The target is bacterial translation initiation factor IF-1.

Target sequence: MAKEQHIEVDGIVINALPNAMFKVELENKCIVTCNITGKIRMNYIKILQGDKVRLQMSSYDLSKARIIYRY

Starting minibinder sequence: SRQERKIRKLKEILREMIKLFPDFKDELEKTLKEVKELEKKDLSDKEFDREYMEIKRKHALAMVIVFIDLVAKGDEEGIRILKKLYHRFMFPDQ

Here is the predicted structure of the unmutated complex.
Amino acid sequence: MAKEQHIEVDGIVINALPNAMFKVELENKCIVTCNITGKIRMNYIKILQGDKVRLQMSSYDLSKARIIYRY
Amino acid sequence: SRQERKIRKLKEILREMIKLFPDFKDELEKTLKEVKELEKKDLSDKEFDREYMEIKRKHALAMVIVFIDLVAKGDEEGIRILKKLYHRFMFPDQ
């Protein structure tokens, strides 16, 4: 099976959006829309404006990422 | 070798992008130069993978910029092409 290559980048949360989504600014000033992983949801980790987060880039949508860790 | 295969595939994607998206040529050529410099190094697989992933991270960010520009222009064919290149980029072992 083809193995997905995971690309991780850092970003800063700009604001929350409906449905547990967030706008996050990347180091190159691009803004992407992020959801959170089930692990963050299950561990009740709150994501707030200004938080530094680690993102996993979507394998299929260049405009989307997934928050996998809060610093 | 594994390293040579990764280098070859990343060069192919970068060269196609330079050809197809000339407005971004300067940044893309800078990244291609970084790949060529990595190719010259005699690194362990672990050291190579670290540097390789840094280049891929930089290029992923560049592809987002190209995508945003294409969307703003309404360039549907460019978007379709970029999505195919992104898939090859994210799934290099296919």
């Amino acid at each position: 099976m083809a193995k997905e290559q995971h690309i991780e980048v850092d970003g800063i949360v700009i604001n929350a959006l409906p449905n547990a989504m967030f706008k996050v600014e990347l180091e190159n000033k691009c803004i992407v829309t992020c959801n959170i992983t089930g692990k963050i949801r299950m561990n009740y980790i709150k994501i707030l404006q200004g938080d530094k987060v680690r993102l996993q880039m979507s394998s299929y949508d260049l405009s989307k990422a997934r928050i996998i860790y809060r610093y | 070798s594994r390293q040579e295969r990764k280098i070859r595939k990343l060069k192919e994607i970068l060269r196609e992008m330079i050809k197809l998206f000339p407005d971004f040529k300067d940044e893309l050529e800078k990244t291609l130069k970084e790949v060529k410099e990595l190719e010259k190094k005699d690194l362990s697989d672990k050291e190579f993978d670290r540097e390789y992933m840094e280049i891929k991270r930089k290029h992923a960010l560049a592809m987002v910029i190209v995508f945003i520009d294409l969307v703003a222009k309404g360039d549907e064919e460019g978007i379709r092409i970029l999505k195919k290149l992104y898939h090859r980029f994210m799934f290099p072992d296919q």

All structures and binding effects here are computed predictions, and none is an experimental measurement.

Variant 1 changes the binder from K to L at position 56, in helix 3. K56 hydrogen-bonds to target Q5 and lies against Q5 and I7. Put simply, the replacement is predicted to make this binder stick much less tightly. No reliable bound arrangement emerges, so contacts cannot explain the drop. The starting design remains the incumbent.

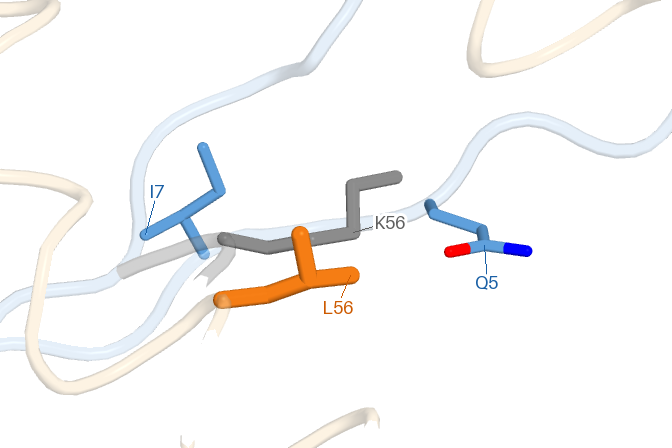
K to L at position 56 beside target Q5 and I7, with the old side chain gray, the new one orange and target residues blue. Here and below, any dashes link polar atoms that lie close in one sampled model; the description keeps to bonds found in a majority of the models.

Variant 2 is I to N at position 68, in helix 3, where I68 rests on target C30. As far as predicted binding goes, the replacement is highly beneficial. N68 only grazes C30, so this site may prefer a side chain with a polar group to a branched, wholly nonpolar one. This variant becomes the incumbent.

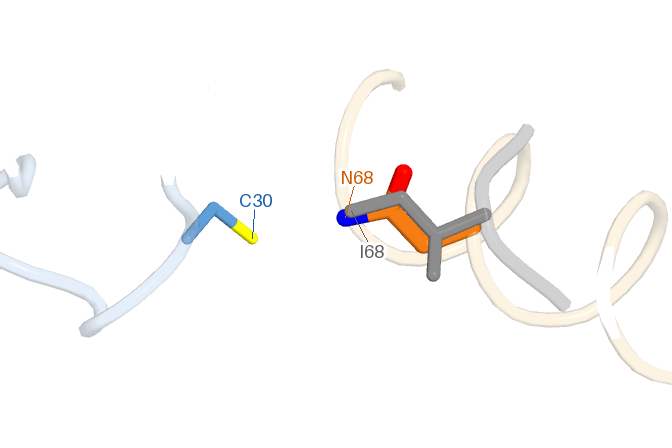
I to N at position 68, with target C30.

Variant 3 combines R to Y at position 57 with V to L at position 64, both in helix 3. In the incumbent, R57 forms a salt bridge with target E27, and V64 touches target C30. Computed for the pair: much weaker binding, so neither is kept. Y57 meets target V9 and hydrogen-bonds to E27, while L64 reaches target C30, M57 and L62. Binder L61 loses target V9 and L26, and binder M90 loses its backbone hydrogen bond to target Q5. Lost charge or added bulk could be responsible.

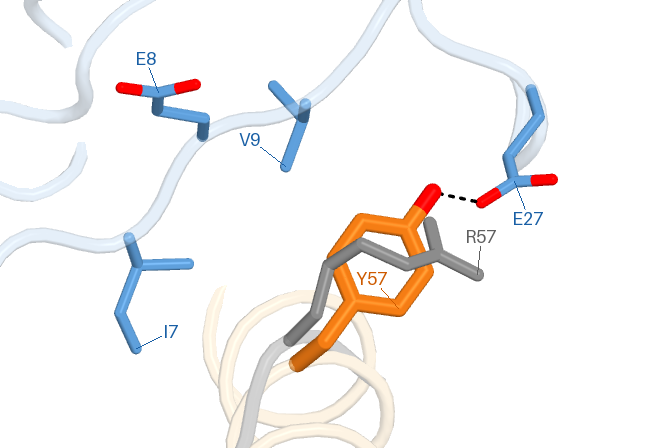
R to Y at position 57, with target I7, E8, V9 and E27.

Variant 4 is L to G at position 61, in helix 3. L61 nestles among target V9, L26, E27 and N28, and its backbone hydrogen-bonds to N28. Predicted affinity falls sharply relative to the incumbent, and L61 stays. The binder can no longer be placed with confidence, probably because glycine removes a hydrophobic anchor and loosens the helix.

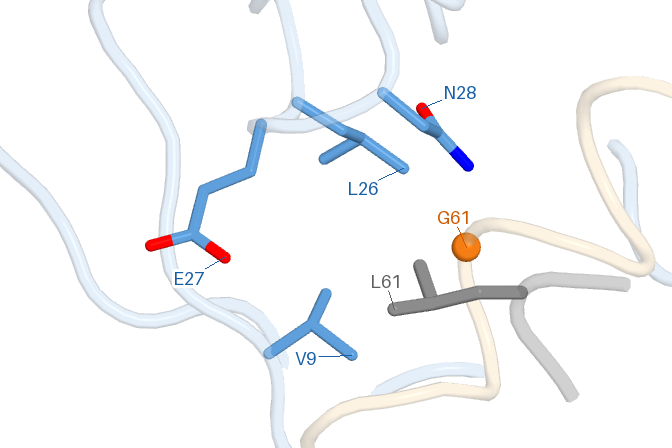
L to G at position 61, with target V9, L26, E27 and N28.

Variant 5 pairs V to E at position 71, in helix 3, with F to H at position 91, in the loop after helix 4. V71 has no lasting target contact, while F91 lies against target E4, S59 and Y60. The pair is predicted to make the binder stick less tightly and is dropped. E71 also finds no steady partner, and H91 keeps only S59 and Y60. Binder M90 loses its backbone bond to target Q5, and binder R2 approaches the similarly charged target K3. Either replacement could carry the cost.

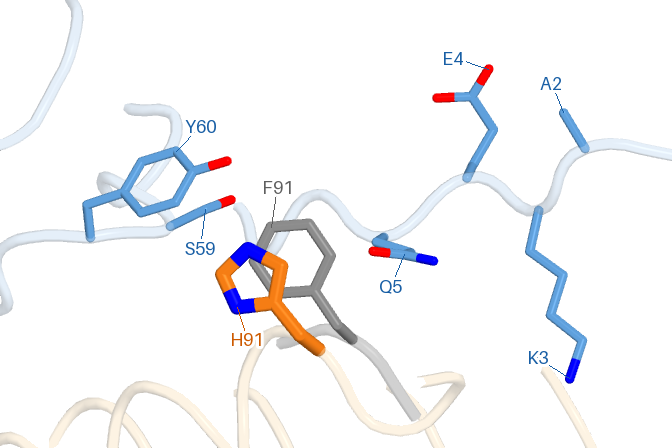
F to H at position 91, with target E4, Q5, S59 and Y60.

Variant 6 is F to Y at position 91, altering the ring that touches target E4, S59 and Y60. For modelled binding, the replacement is detrimental, and F91 stays. Y91 retains those contacts and adds a hydrogen bond to Y60, which perhaps fails to repay the cost of taking its hydroxyl out of water.

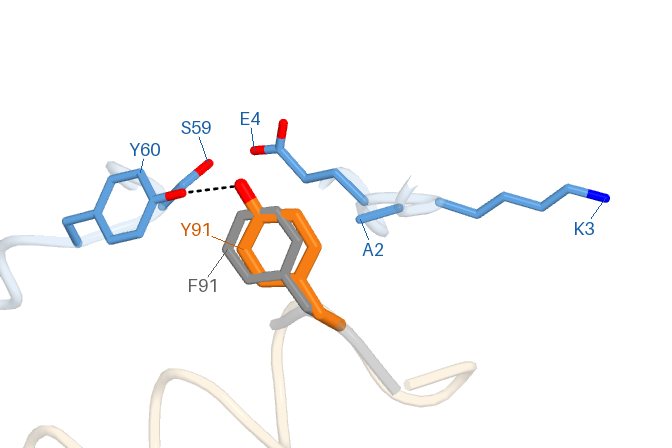
F to Y at position 91, with target E4, S59 and Y60.

Variant 7 is V to W at position 64, where valine sits against target C30. Computed for this replacement: far weaker binding, so the incumbent stands. W64 spreads over target L26, V32, M57, L62, S63 and K64, and binder A60 gains target M57. Despite the wider contact, the large ring probably keeps helix 3 from seating well.

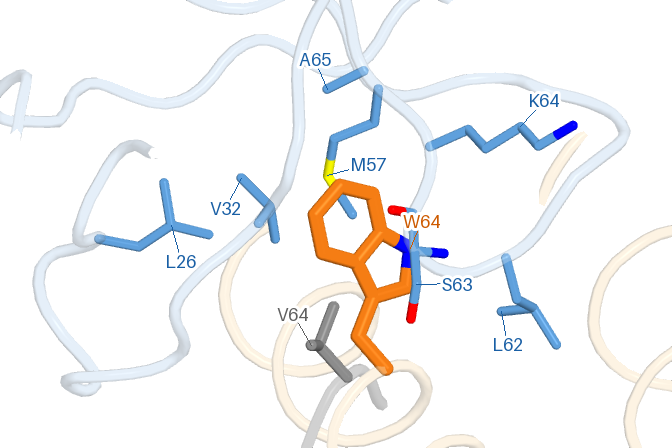
V to W at binder position 64, with target L26, V32, M57, L62, S63 and K64.

Variant 8 is R to M at position 57, replacing the salt-bridge partner of target E27. Predicted affinity drops far below the incumbent's, and R57 stays. The complex has no dependable geometry. Both uncharged residues tried here accompany large losses, which suggests that a positive charge matters near target E8 and E27.

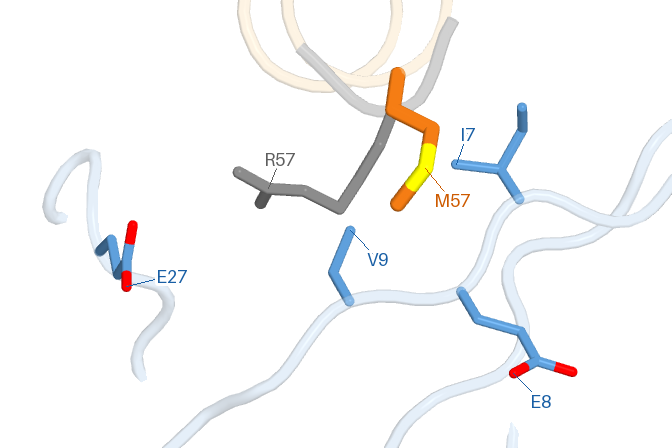
R to M at position 57, with target I7, E8, V9 and E27.

Variant 9 is K to L at position 56, made on the incumbent carrying N68. Here K56 touches and hydrogen-bonds to target Q5. Put simply, the replacement is expected to make this binder stick more tightly, and it joins the incumbent. L56 rests on Q5 without the hydrogen bond, and binder M90 now packs against Q5 too. Leucine may supply snug packing while favoring the helix. The same replacement fares very poorly in variant 1, which differs only at position 68, and the contacts do not explain that dependence.

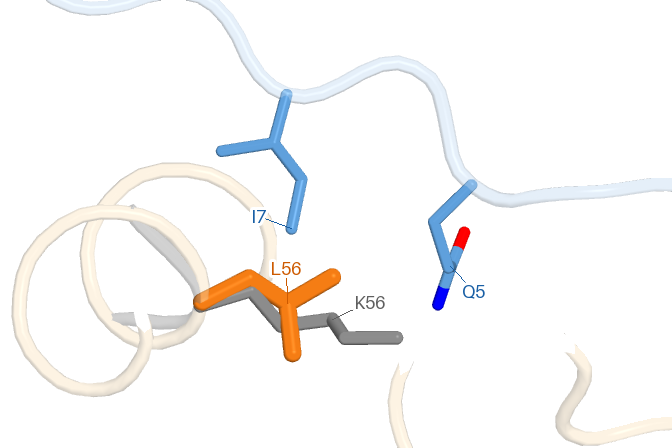
K to L at position 56, with target Q5 and I7.

Variant 10 is Y to V at position 86, in helix 4. Y86 hydrogen-bonds to the backbone of target S58 and leans on target S59 and L62. As far as predicted binding goes, this is strongly detrimental, so Y86 stays. V86 keeps S59 and L62 but cannot make the hydrogen bond. Other contacts shift, with binder R57, M90 and F91 losing their packing against target E8, Q5 and Y60, respectively. Tyrosine's reach and hydroxyl likely help position the binder.

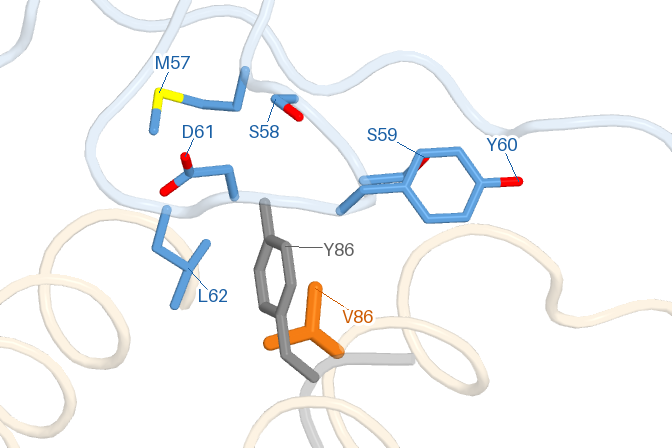
Y to V at position 86, with target S58, S59, Y60 and L62.

Variant 11 is F to H at position 91 alone, where F91 contacts target E4, S59 and Y60. Computed for this replacement: essentially unaltered binding, and the incumbent keeps F91. H91 holds the same partners, and binder Y86 and H87 gain target Y60, while binder Q94 loses target A2. Histidine's flat ring seems an adequate substitute. That casts suspicion on E71 in variant 5, although position 56 also differs between the two.

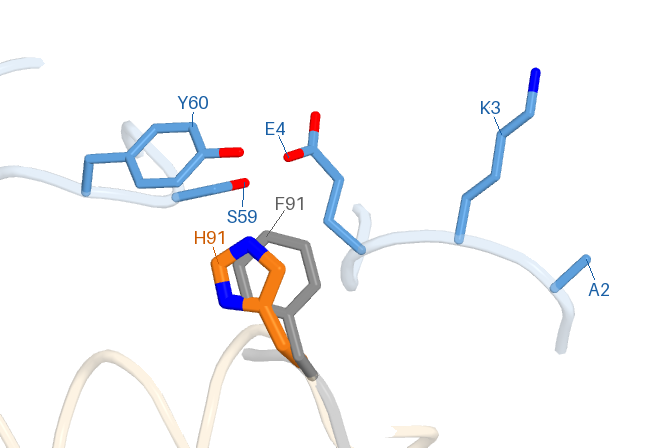
F to H at position 91, with target A2, E4, S59 and Y60.

Variant 12 combines I to A at position 65 with F to Y at position 67, both in helix 3. I65 touches target N28 and C30, and F67 touches target L62. Predicted affinity rises relative to the incumbent, and both replacements are carried forward. A65 only brushes N28 and C30, while Y67 stays on L62. Less crowding near C30 or a more polar ring edge could help, but their effects cannot be separated.

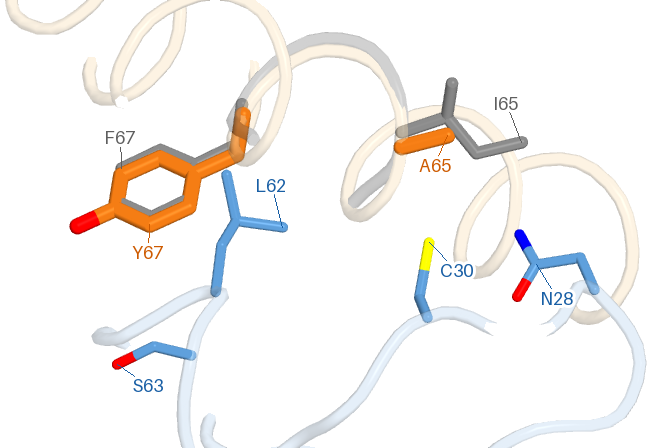
I to A at position 65 and F to Y at position 67, with target N28, C30, L62 and S63.

Variant 13 is N to Q at position 68, where N68 lightly contacts target C30 and I31. In the prediction, the binder sticks about as tightly as before, so N68 stays. The longer Q68 settles against C30 and hydrogen-bonds to the I31 backbone, and binder L56 gains contact with target Q5. Ordering a more flexible side chain may cancel these gains.

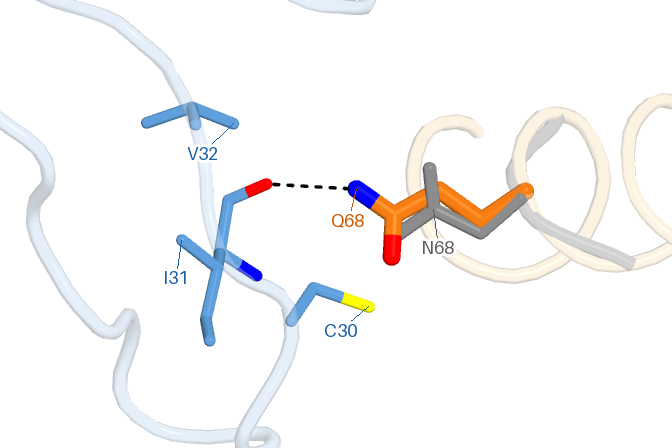
N to Q at position 68, with target C30, I31 and V32.

Variant 14 is V to K at position 64, where V64 contacts target C30. For computed binding, the replacement is severely detrimental, and V64 stays. The lysine lies against target C30, V32 and L62, probably burying a charge among nonpolar groups. Like leucine and tryptophan, it may also be too large for the site.

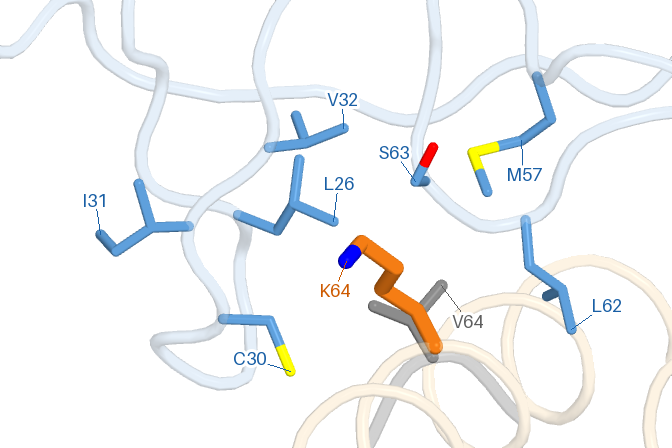
V to K at position 64, with target C30, V32 and L62.

Variant 15 is N to Y at position 68, replacing the side chain that skims target C30 and I31. Computed for this replacement: roughly unchanged binding, leaving the incumbent in place. Y68 meets target C30 and S63 and hydrogen-bonds to the I31 backbone, while binder L56 gains target Q5 and I7. The site appears to accept quite different sizes among side chains bearing a polar group.

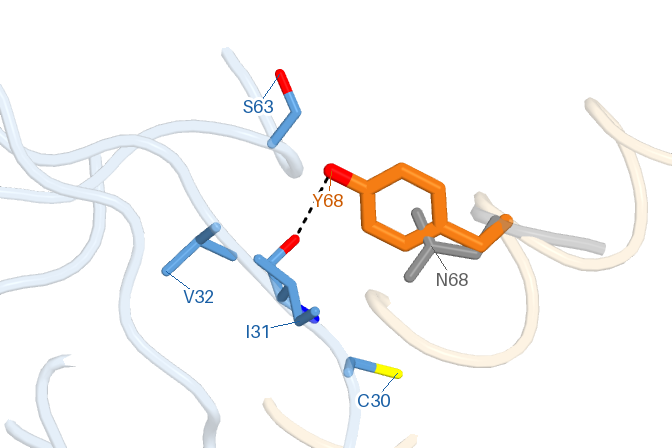
N to Y at position 68, with target C30, I31, V32 and S63.

Variant 16 is Y to R at position 67, where Y67 rests against target L62. Predicted affinity roughly matches the incumbent's, and Y67 stays. R67 keeps the L62 contact, binder Y52 gains a hydrogen bond to target Q5, and binder L56 picks up target Q5 and I7. Arginine's nonpolar stem can apparently stand in for the ring.

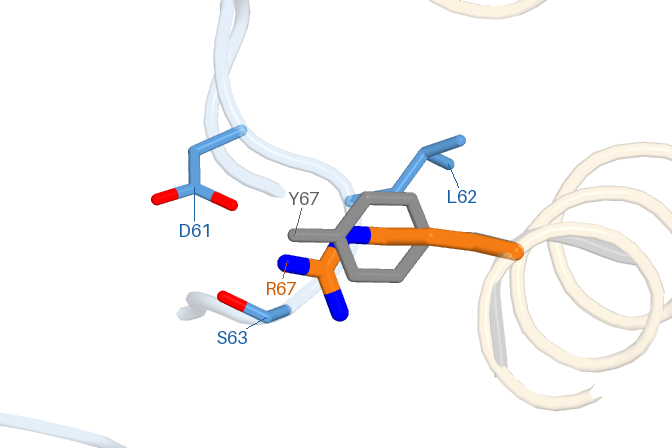
Y to R at position 67, with target D61, L62 and S63.

The best design of the series is variant 12, which carries K to L at position 56, I to A at position 65, F to Y at position 67 and I to N at position 68. It is predicted to bind far better than the start, with a confidently modelled interface.

Final sequence: SRQERKIRKLKEILREMIKLFPDFKDELEKTLKEVKELEKKDLSDKEFDREYMEILRKHALAMVAVYNDLVAKGDEEGIRILKKLYHRFMFPDQ

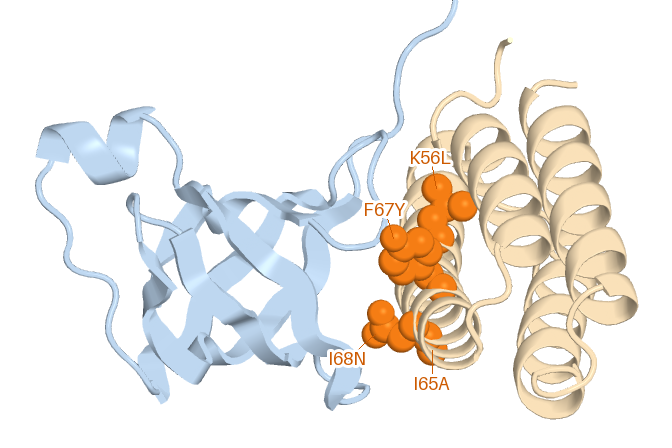
The whole final complex, with the target pale blue, the binder pale orange and the side chains that differ from the start as orange spheres.

The predictions favor a binder that grips IF-1 through helices 3 and 4 and the loop that follows. On helix 3, they favor a positive R57 near target E8 and E27, a hydrophobic L61 against target V9 and L26, and a compact V64 on target C30. Farther along, they favor Y86 reaching the backbone of target S58, M90 pairing its backbone with target Q5, and a flat F or H at position 91 against target E4, S59 and Y60.

Around this core, binder position 68 does better with N than I, and Q or Y serves about as well as N. A65 and Y67 are favored as a pair, with R tolerated at 67, while L56 helps with N68 present and hurts badly with I68. The predictions argue against losing the charge at 57, stripping the side chain at 61, adding bulk or charge at 64, shortening 86 to valine and adding a hydroxyl at 91. Extra contacts or hydrogen bonds alone are a poor guide to tighter predicted binding on this surface.